The target is a glycosyl transferase family 28 C-terminal domain-containing protein: MIFVTVGSVAPFDELIEKVDLLAGAQGETRIKDPIIQIGNGKYIPQNGRWFRFETDLSRYYMDADLIITHNGAGTLFEILPLGKKVIVVPNPNTVQLENIDIVIKLAKEGHIIPCFKVEALEGALKKAEKWIPVPYEKPICRMHELISQYLLGSPKKH

The starting design is an 83-residue minibinder: MLTPEQREERRRFYRFLRRLLRGRGFPDDEIIFQLAMYSFRYDANGSVIFYDHNTKEEFRITDPARVAKLRKAIDDAADKAER

A model of the two together, with the target as the first chain:
Amino acid sequence: MIFVTVGSVAPFDELIEKVDLLAGAQGETRIKDPIIQIGNGKYIPQNGRWFRFETDLSRYYMDADLIITHNGAGTLFEILPLGKKVIVVPNPNTVQLENIDIVIKLAKEGHIIPCFKVEALEGALKKAEKWIPVPYEKPICRMHELISQYLLGSPKKH
Amino acid sequence: MLTPEQREERRRFYRFLRRLLRGRGFPDDEIIFQLAMYSFRYDANGSVIFYDHNTKEEFRITDPARVAKLRKAIDDAADKAER
């Protein structure tokens, strides 16, 4: 099963339209029977099941053989620990530079397949057929401790 | 969808975080991870909420004096970037 999600906030109709086109097509890069979270998008898929919002996407992630997603941090960090094949398509309408840097880094480390333009999706799908993700290890983040230490004014010293 | 003002506020905050992490000796590669895993917002009462997307934990700063100190630090980091 292929699961496609653009999250629940920003629309990404360009990706949904491309997925739908490939789901209705024939050939090697066909997307067979996708399940598509369209969020706030206006485009309604014709060639797959779709929904806008669900509180828990875990079953879709676990059942998927491939996930096609946007570059939302929440979505990425939910999927990465699961060891799934993931194609990440940054949403050009909402992306900030910091969010592109993480996609480049994750791709370089072998955790995801980057797809920087919707037009490149067919090539990314073909790459995904033989691709095996490098395992992602959850880092420990202490940002709240660093900010708290800053706000308490711990003296630095010489 | 964020308004232009909200996007600029977000950029100022991430600029401050980048400077903070560099000041604590984090390498640029690790800074990319930290900025991607971590987001912030103001709630309706003006508290600052930090969210770690990797652990799904929230950290709240509710004390007005601490919020004011954080906002000043964000402004000071932005002023340095503007010259």

The binder's first helix lies against target M143, L146, I147 and Y150. Its second helix meets target F77, I102 and K105, while its strands and loops reach toward target P139, C141 and H144. All structures and outcomes here come from computation, with nothing measured in an experiment. Replacements are always in the binder, and each variant is compared with the parent, the best design up to that point.

What happens with F33T, H53Y, F59R and R83Q?

Result: The modelled interface improves greatly, and this variant becomes the parent. In helix 2, F33 lay against target F77, I102, K105, L106 and Y136; the smaller threonine hydrogen-bonds to K105 and touches P139. Nearby, binder Q34 gains contact with target R142 and M143. Positions 53 and 59 keep their partners, and 83 has none. No single replacement can be credited.

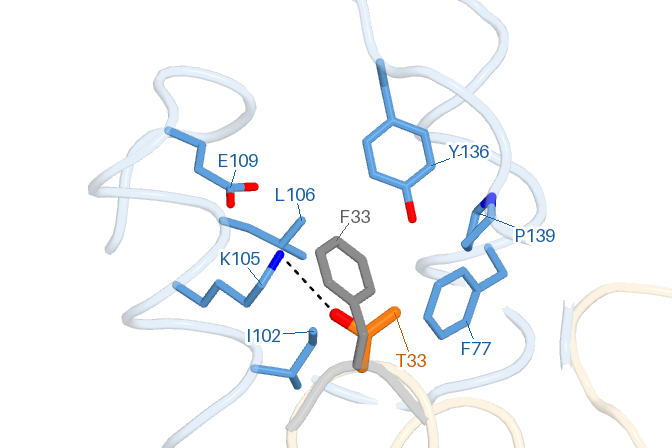
F33T is shown near target F77, K105 and P139, with the old side chain gray, the new one orange and target residues blue. Throughout, dashed lines are the polar contacts of just the one model drawn; the discussion ignores those that don't recur across predictions.

How does Q34E fare?

Result: It is computed to be unfavorable. This helix 2 glutamine hydrogen-bonds to the backbone of target I140 and R142, whereas glutamate forms a salt bridge with R142. Unlike an amide, a carboxylate cannot donate hydrogen bonds, which may explain the poor exchange.

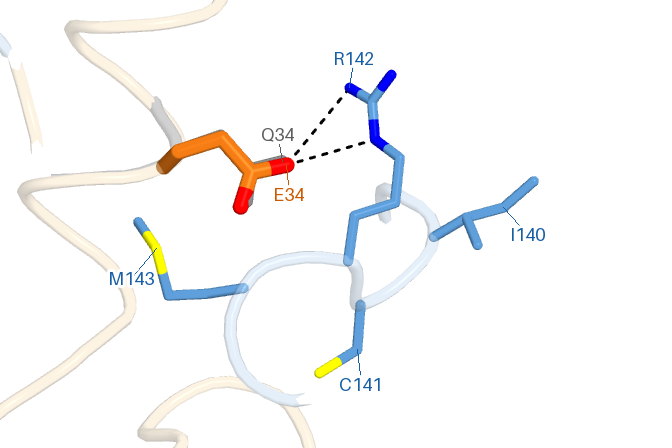
Q34E is shown beside target I140, C141, R142 and M143.

What do F26H and A73V do?

Result: The variant is predicted to bind more weakly. Loop residue F26 rests on target R142 and L146, but the more polar histidine only grazes R142. In helix 3, valine keeps alanine's contact with target Y150, so the loop replacement seems the likelier cause.

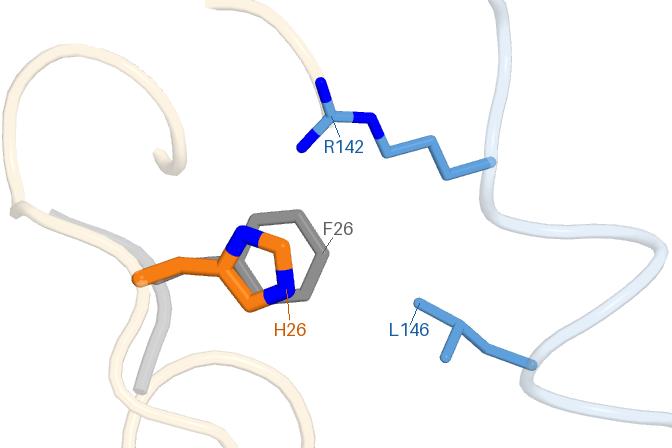
F26H appears with target R142 and L146.

What follows from R22E and I61V?

Result: The pair is predicted to be helpful and enters the parent. Position 22, in helix 1, has no lasting target contact either way, and the smaller valine in strand 3 still touches target L151. Binder L21 gains contact with target L146, but the contacts offer no clear explanation.

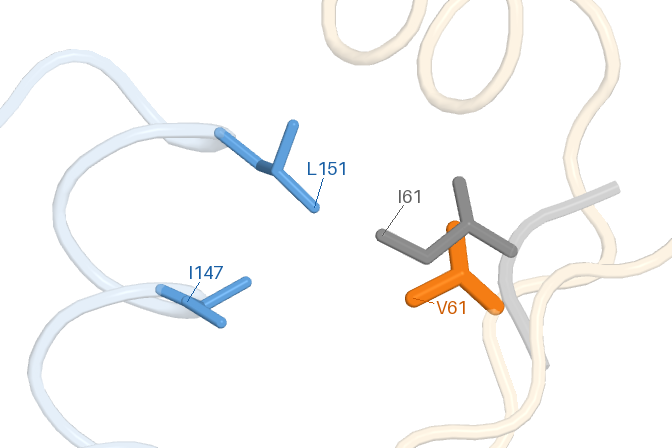
I61V is shown near target I147 and L151.

How do A36I and F50M compare with the parent?

Result: The modelled interface deteriorates sharply. A36, in helix 2, sits against target F77 and I102, and isoleucine additionally reaches target A73 and N99. Methionine in strand 2 keeps the contact with target I147. Binder E30 loses its salt bridge to target R142, perhaps because extra bulk at 36 displaces the helix, though neither replacement is tested alone.

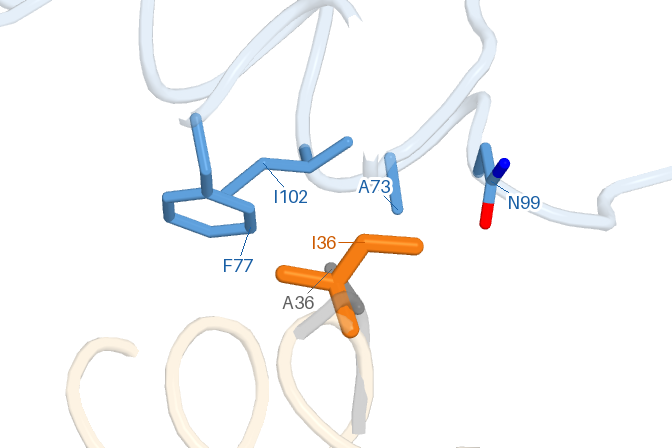
A36I is shown among target A73, F77, N99 and I102.

What is the effect of D52P and R66N?

Result: They are predicted to be harmless but bring no gain, so the parent stays. Proline in strand 2 retains the contact with target C141 and adds H144, while asparagine in helix 3 still meets target L151. Neither original charge appears essential.

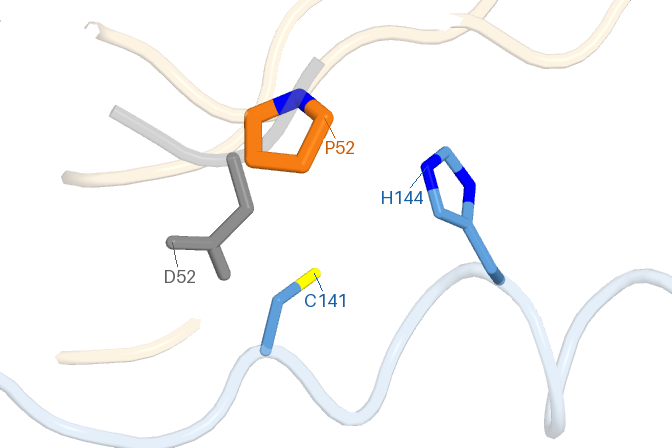
D52P appears beside target C141 and H144.

What comes of L20Q, L21A, D29E and R59Q?

Result: This variant is predicted to bind far more weakly. In helix 1, Q20 puts a polar amide against target L146 and Y150, and A21 hardly reaches target M143 and L146. E29 lies near the like charge of target E109, while position 59 stays on target H144. Reduced hydrophobic packing and added repulsion could both contribute.

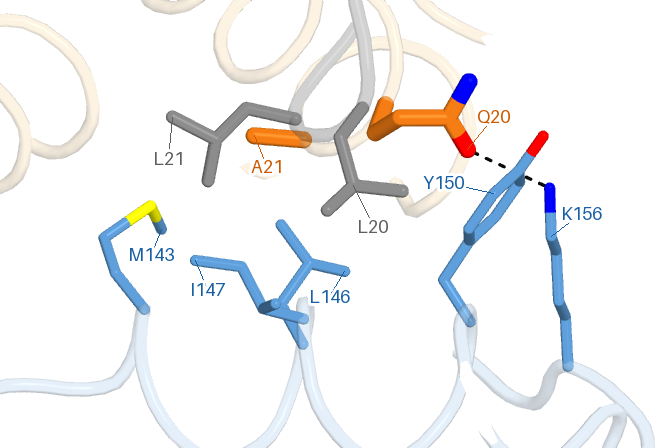
L20Q and L21A are shown with target M143, L146 and Y150.

How does the design respond to L20R, R24Y, E30I and Y51F?

Result: The combination is computed to be strongly unfavorable. The binder cannot be placed reliably, so its new contacts are unknown. In the parent, L20 and R24 touch target L146, E30 pairs with target R142, and Y51 only brushes target H144. Introducing a charge at 20 and removing one at 30 are plausible causes.

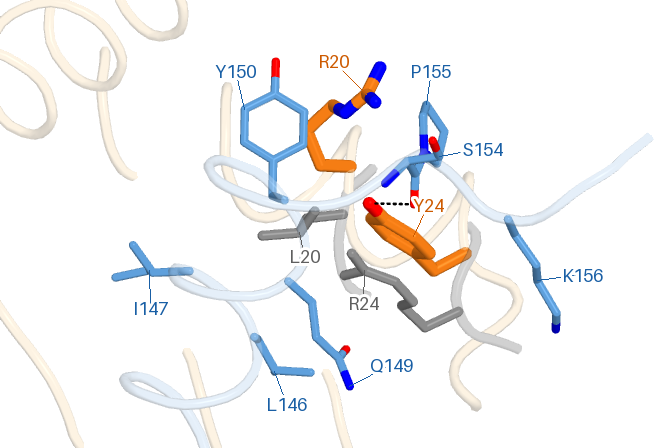
R24Y and L20R are drawn with target L146, Q149 and Y150.

What about E30P and Y53L?

Result: The modelled interface deteriorates greatly. Proline removes the salt bridge to target R142 and may disturb helix 2. In the loop, leucine keeps tyrosine's contacts with target A73 and G74 but misses F77. Either loss could matter.

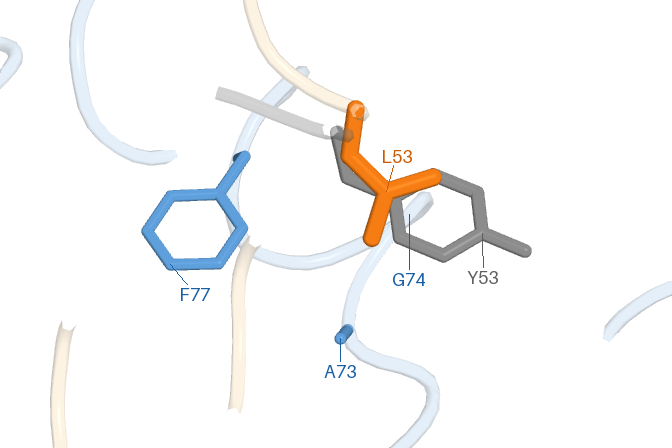
Y53L is shown beside target A73, G74 and F77.

What do Y14N and L17I change?

Result: These helix 1 replacements are predicted to be harmful together. Position 14 has no stable partner before or after, and isoleucine, like leucine, touches target M143 and I147. However, binder L20 loses target L146 and Y150, and binder L21 loses L146. Both new residues are poorer helix formers, which might alter how the helix sits.

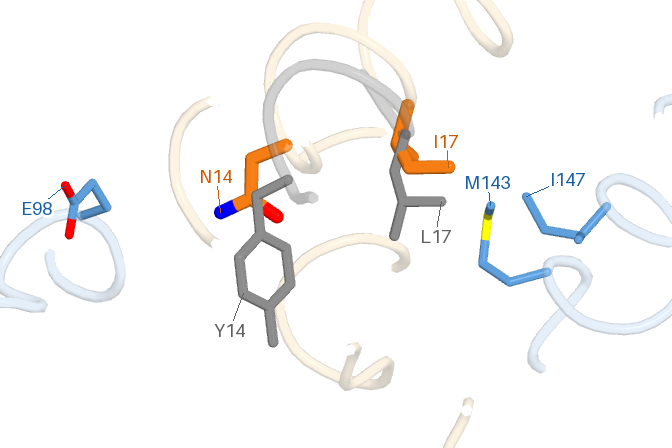
L17I and Y14N appear with target E98, M143 and I147.

How do L20K and F26L fare?

Result: Predicted binding is much weaker, and the binder shifts on the target. Lysine keeps contact with target L146 but loses Y150, while L26 keeps target R142 but loses L146. Every variant with a polar or charged residue at 20 does much worse, suggesting a need for hydrophobic packing, although each carries other replacements.

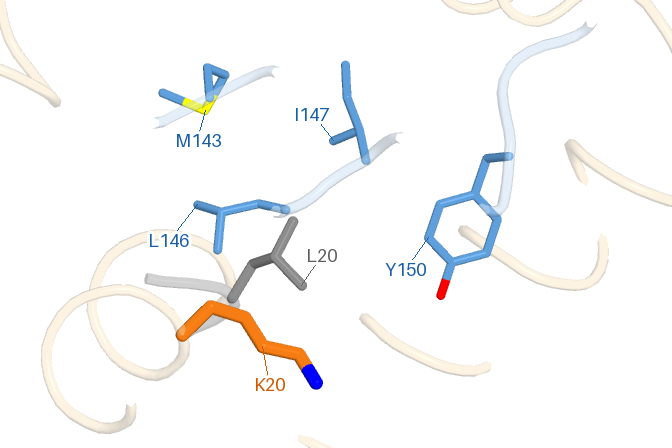
L20K is shown near target M143, L146, I147 and Y150.

What happens with R18Y, F50L, Y51F and E57Y?

Result: The set is computed to be unfavorable. In the strands, L50 still touches target I147, F51 still skims target H144, and Y57 adds packing on H144 to its backbone hydrogen bond. Position 18 loses marginal contact with acidic target E98 and D101. The salt bridge from binder E30 to target R142 also disappears, a possible cause that cannot be traced to one replacement.

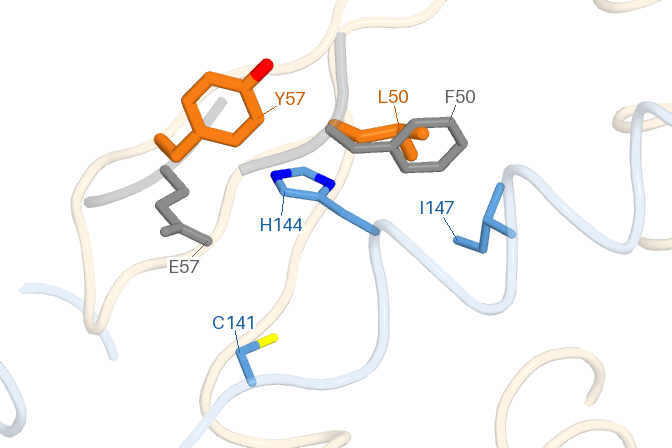
F50L and E57Y are shown with target C141, H144 and I147.

What does E30Q do alone?

Result: The variant is predicted to bind more weakly. Glutamine is about the size of glutamate but uncharged, and the salt bridge from helix 2 to target R142 is lost with no lasting contact in its place. This isolated replacement suggests that the charge itself matters.

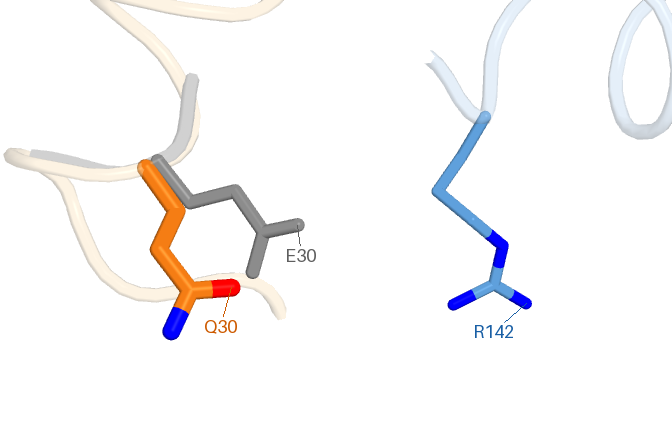
E30Q appears beside target R142.

And L17Q alone?

Result: This variant is predicted to bind more tightly and becomes the parent. Leucine in helix 1 touched target M143 and I147, whereas glutamine touches only M143. Glutamine suits helices and can pack through its methylene groups, but no new contact accounts for the gain.

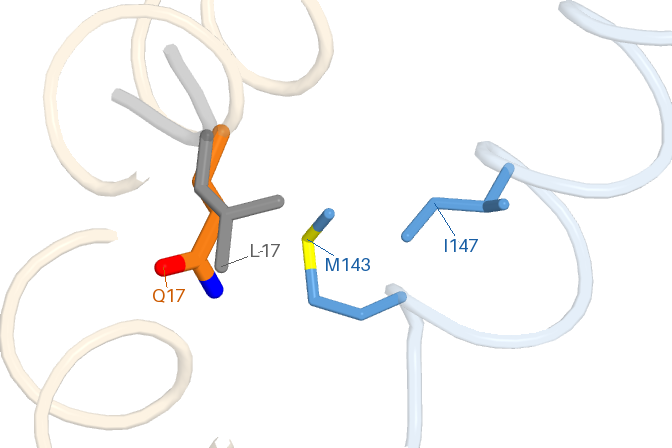
L17Q is shown with target M143 and I147.

What is the effect of K80D?

Result: The modelled interface is essentially unchanged, and the parent is retained. Neither side chain at this helix 3 position engages the target, which probably explains why reversing the charge matters little.

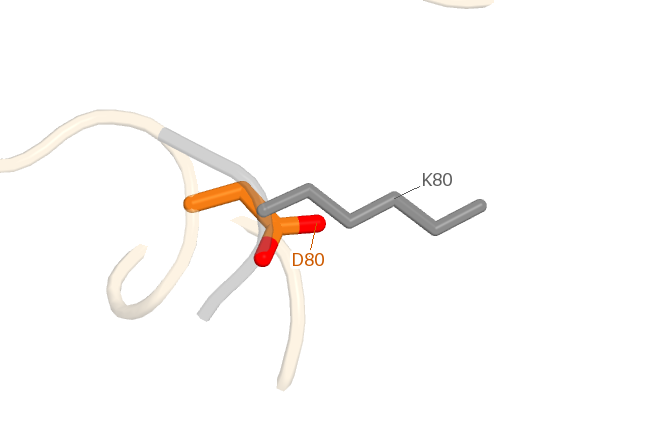
K80D is shown with no target residue close enough to draw.

How does M1N compare?

Result: It is computed to be neutral and is not carried forward. The terminal methionine has no regular partner, and asparagine only brushes target P11. A new contact between binder Y14 and target E98 brings no evident benefit.

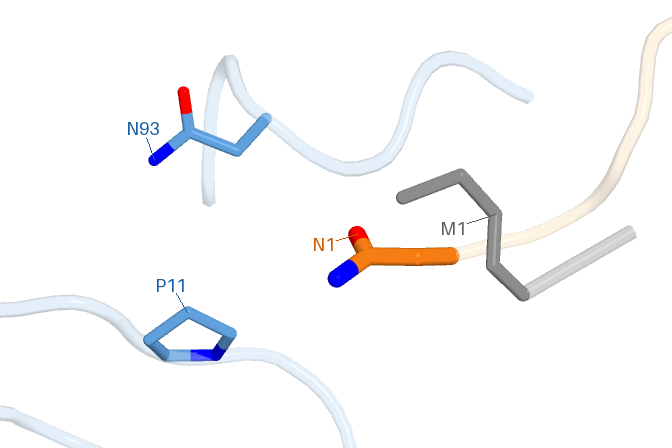
M1N appears near target P11 and N93.

What comes of Q17T, L21F, F26A and E57R?

Result: The modelled interface deteriorates. T17 adds contact with target I147 and F21 with target R142, but A26 no longer reaches R142, and R57 loses the backbone hydrogen bond to target H144. The losses may outweigh the additions, though their shares cannot be separated.

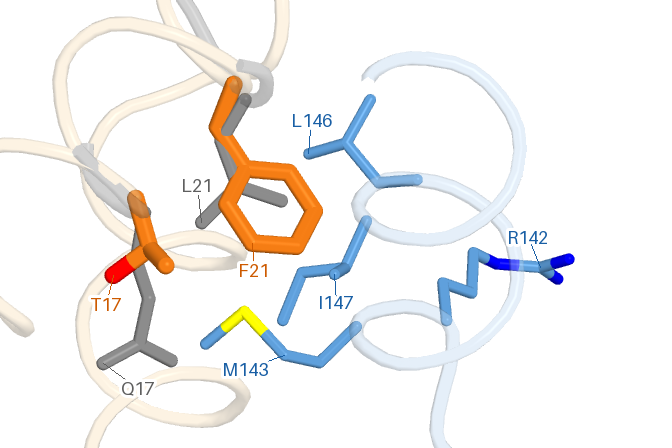
L21F and Q17T are shown with target R142, M143, L146 and I147.

The best design overall carries L17Q, R22E, F33T, H53Y, F59R, I61V and R83Q, and is predicted to bind far more tightly than the start: MLTPEQREERRRFYRFQRRLLEGRGFPDDEIITQLAMYSFRYDANGSVIFYDYNTKEERRVTDPARVAKLRKAIDDAADKAEQ

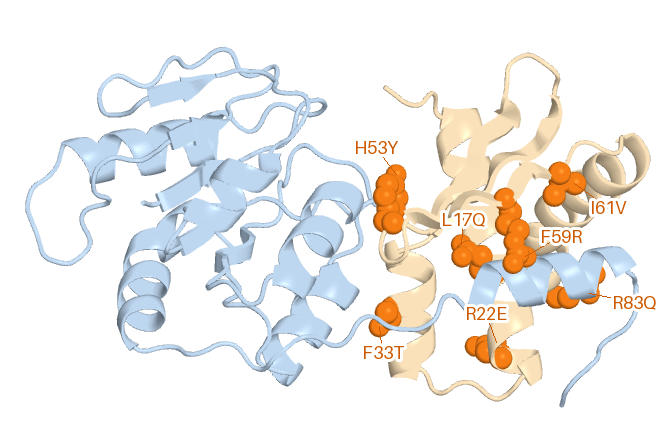
The final complex shows the target in pale blue and the binder in pale orange, with side chains that differ from the start as orange spheres.

The predictions favor a binder that covers target M143, L146 and Y150 with leucines at 20 and 21. Around target R142, they favor an aromatic F26, an acidic E30 for the salt bridge, and an amide at Q34 for hydrogen bonds to the target backbone. Single replacements support the choices at 30 and 34, and also glutamine over leucine at 17. Evidence from combined replacements is less direct, but points to a small A36 against target F77 and I102, T33 beside target K105, an aromatic Y53 over target A73, G74 and F77, and V61 on target L151.

The predictions argue against neutralizing position 30 or making 34 acidic and, less certainly, against polar residues at 20, smaller side chains at 21 or 26, and bulk at 36. The changes at peripheral positions 1 and 80 offer little, and added contacts alone do not ensure a better modelled interface.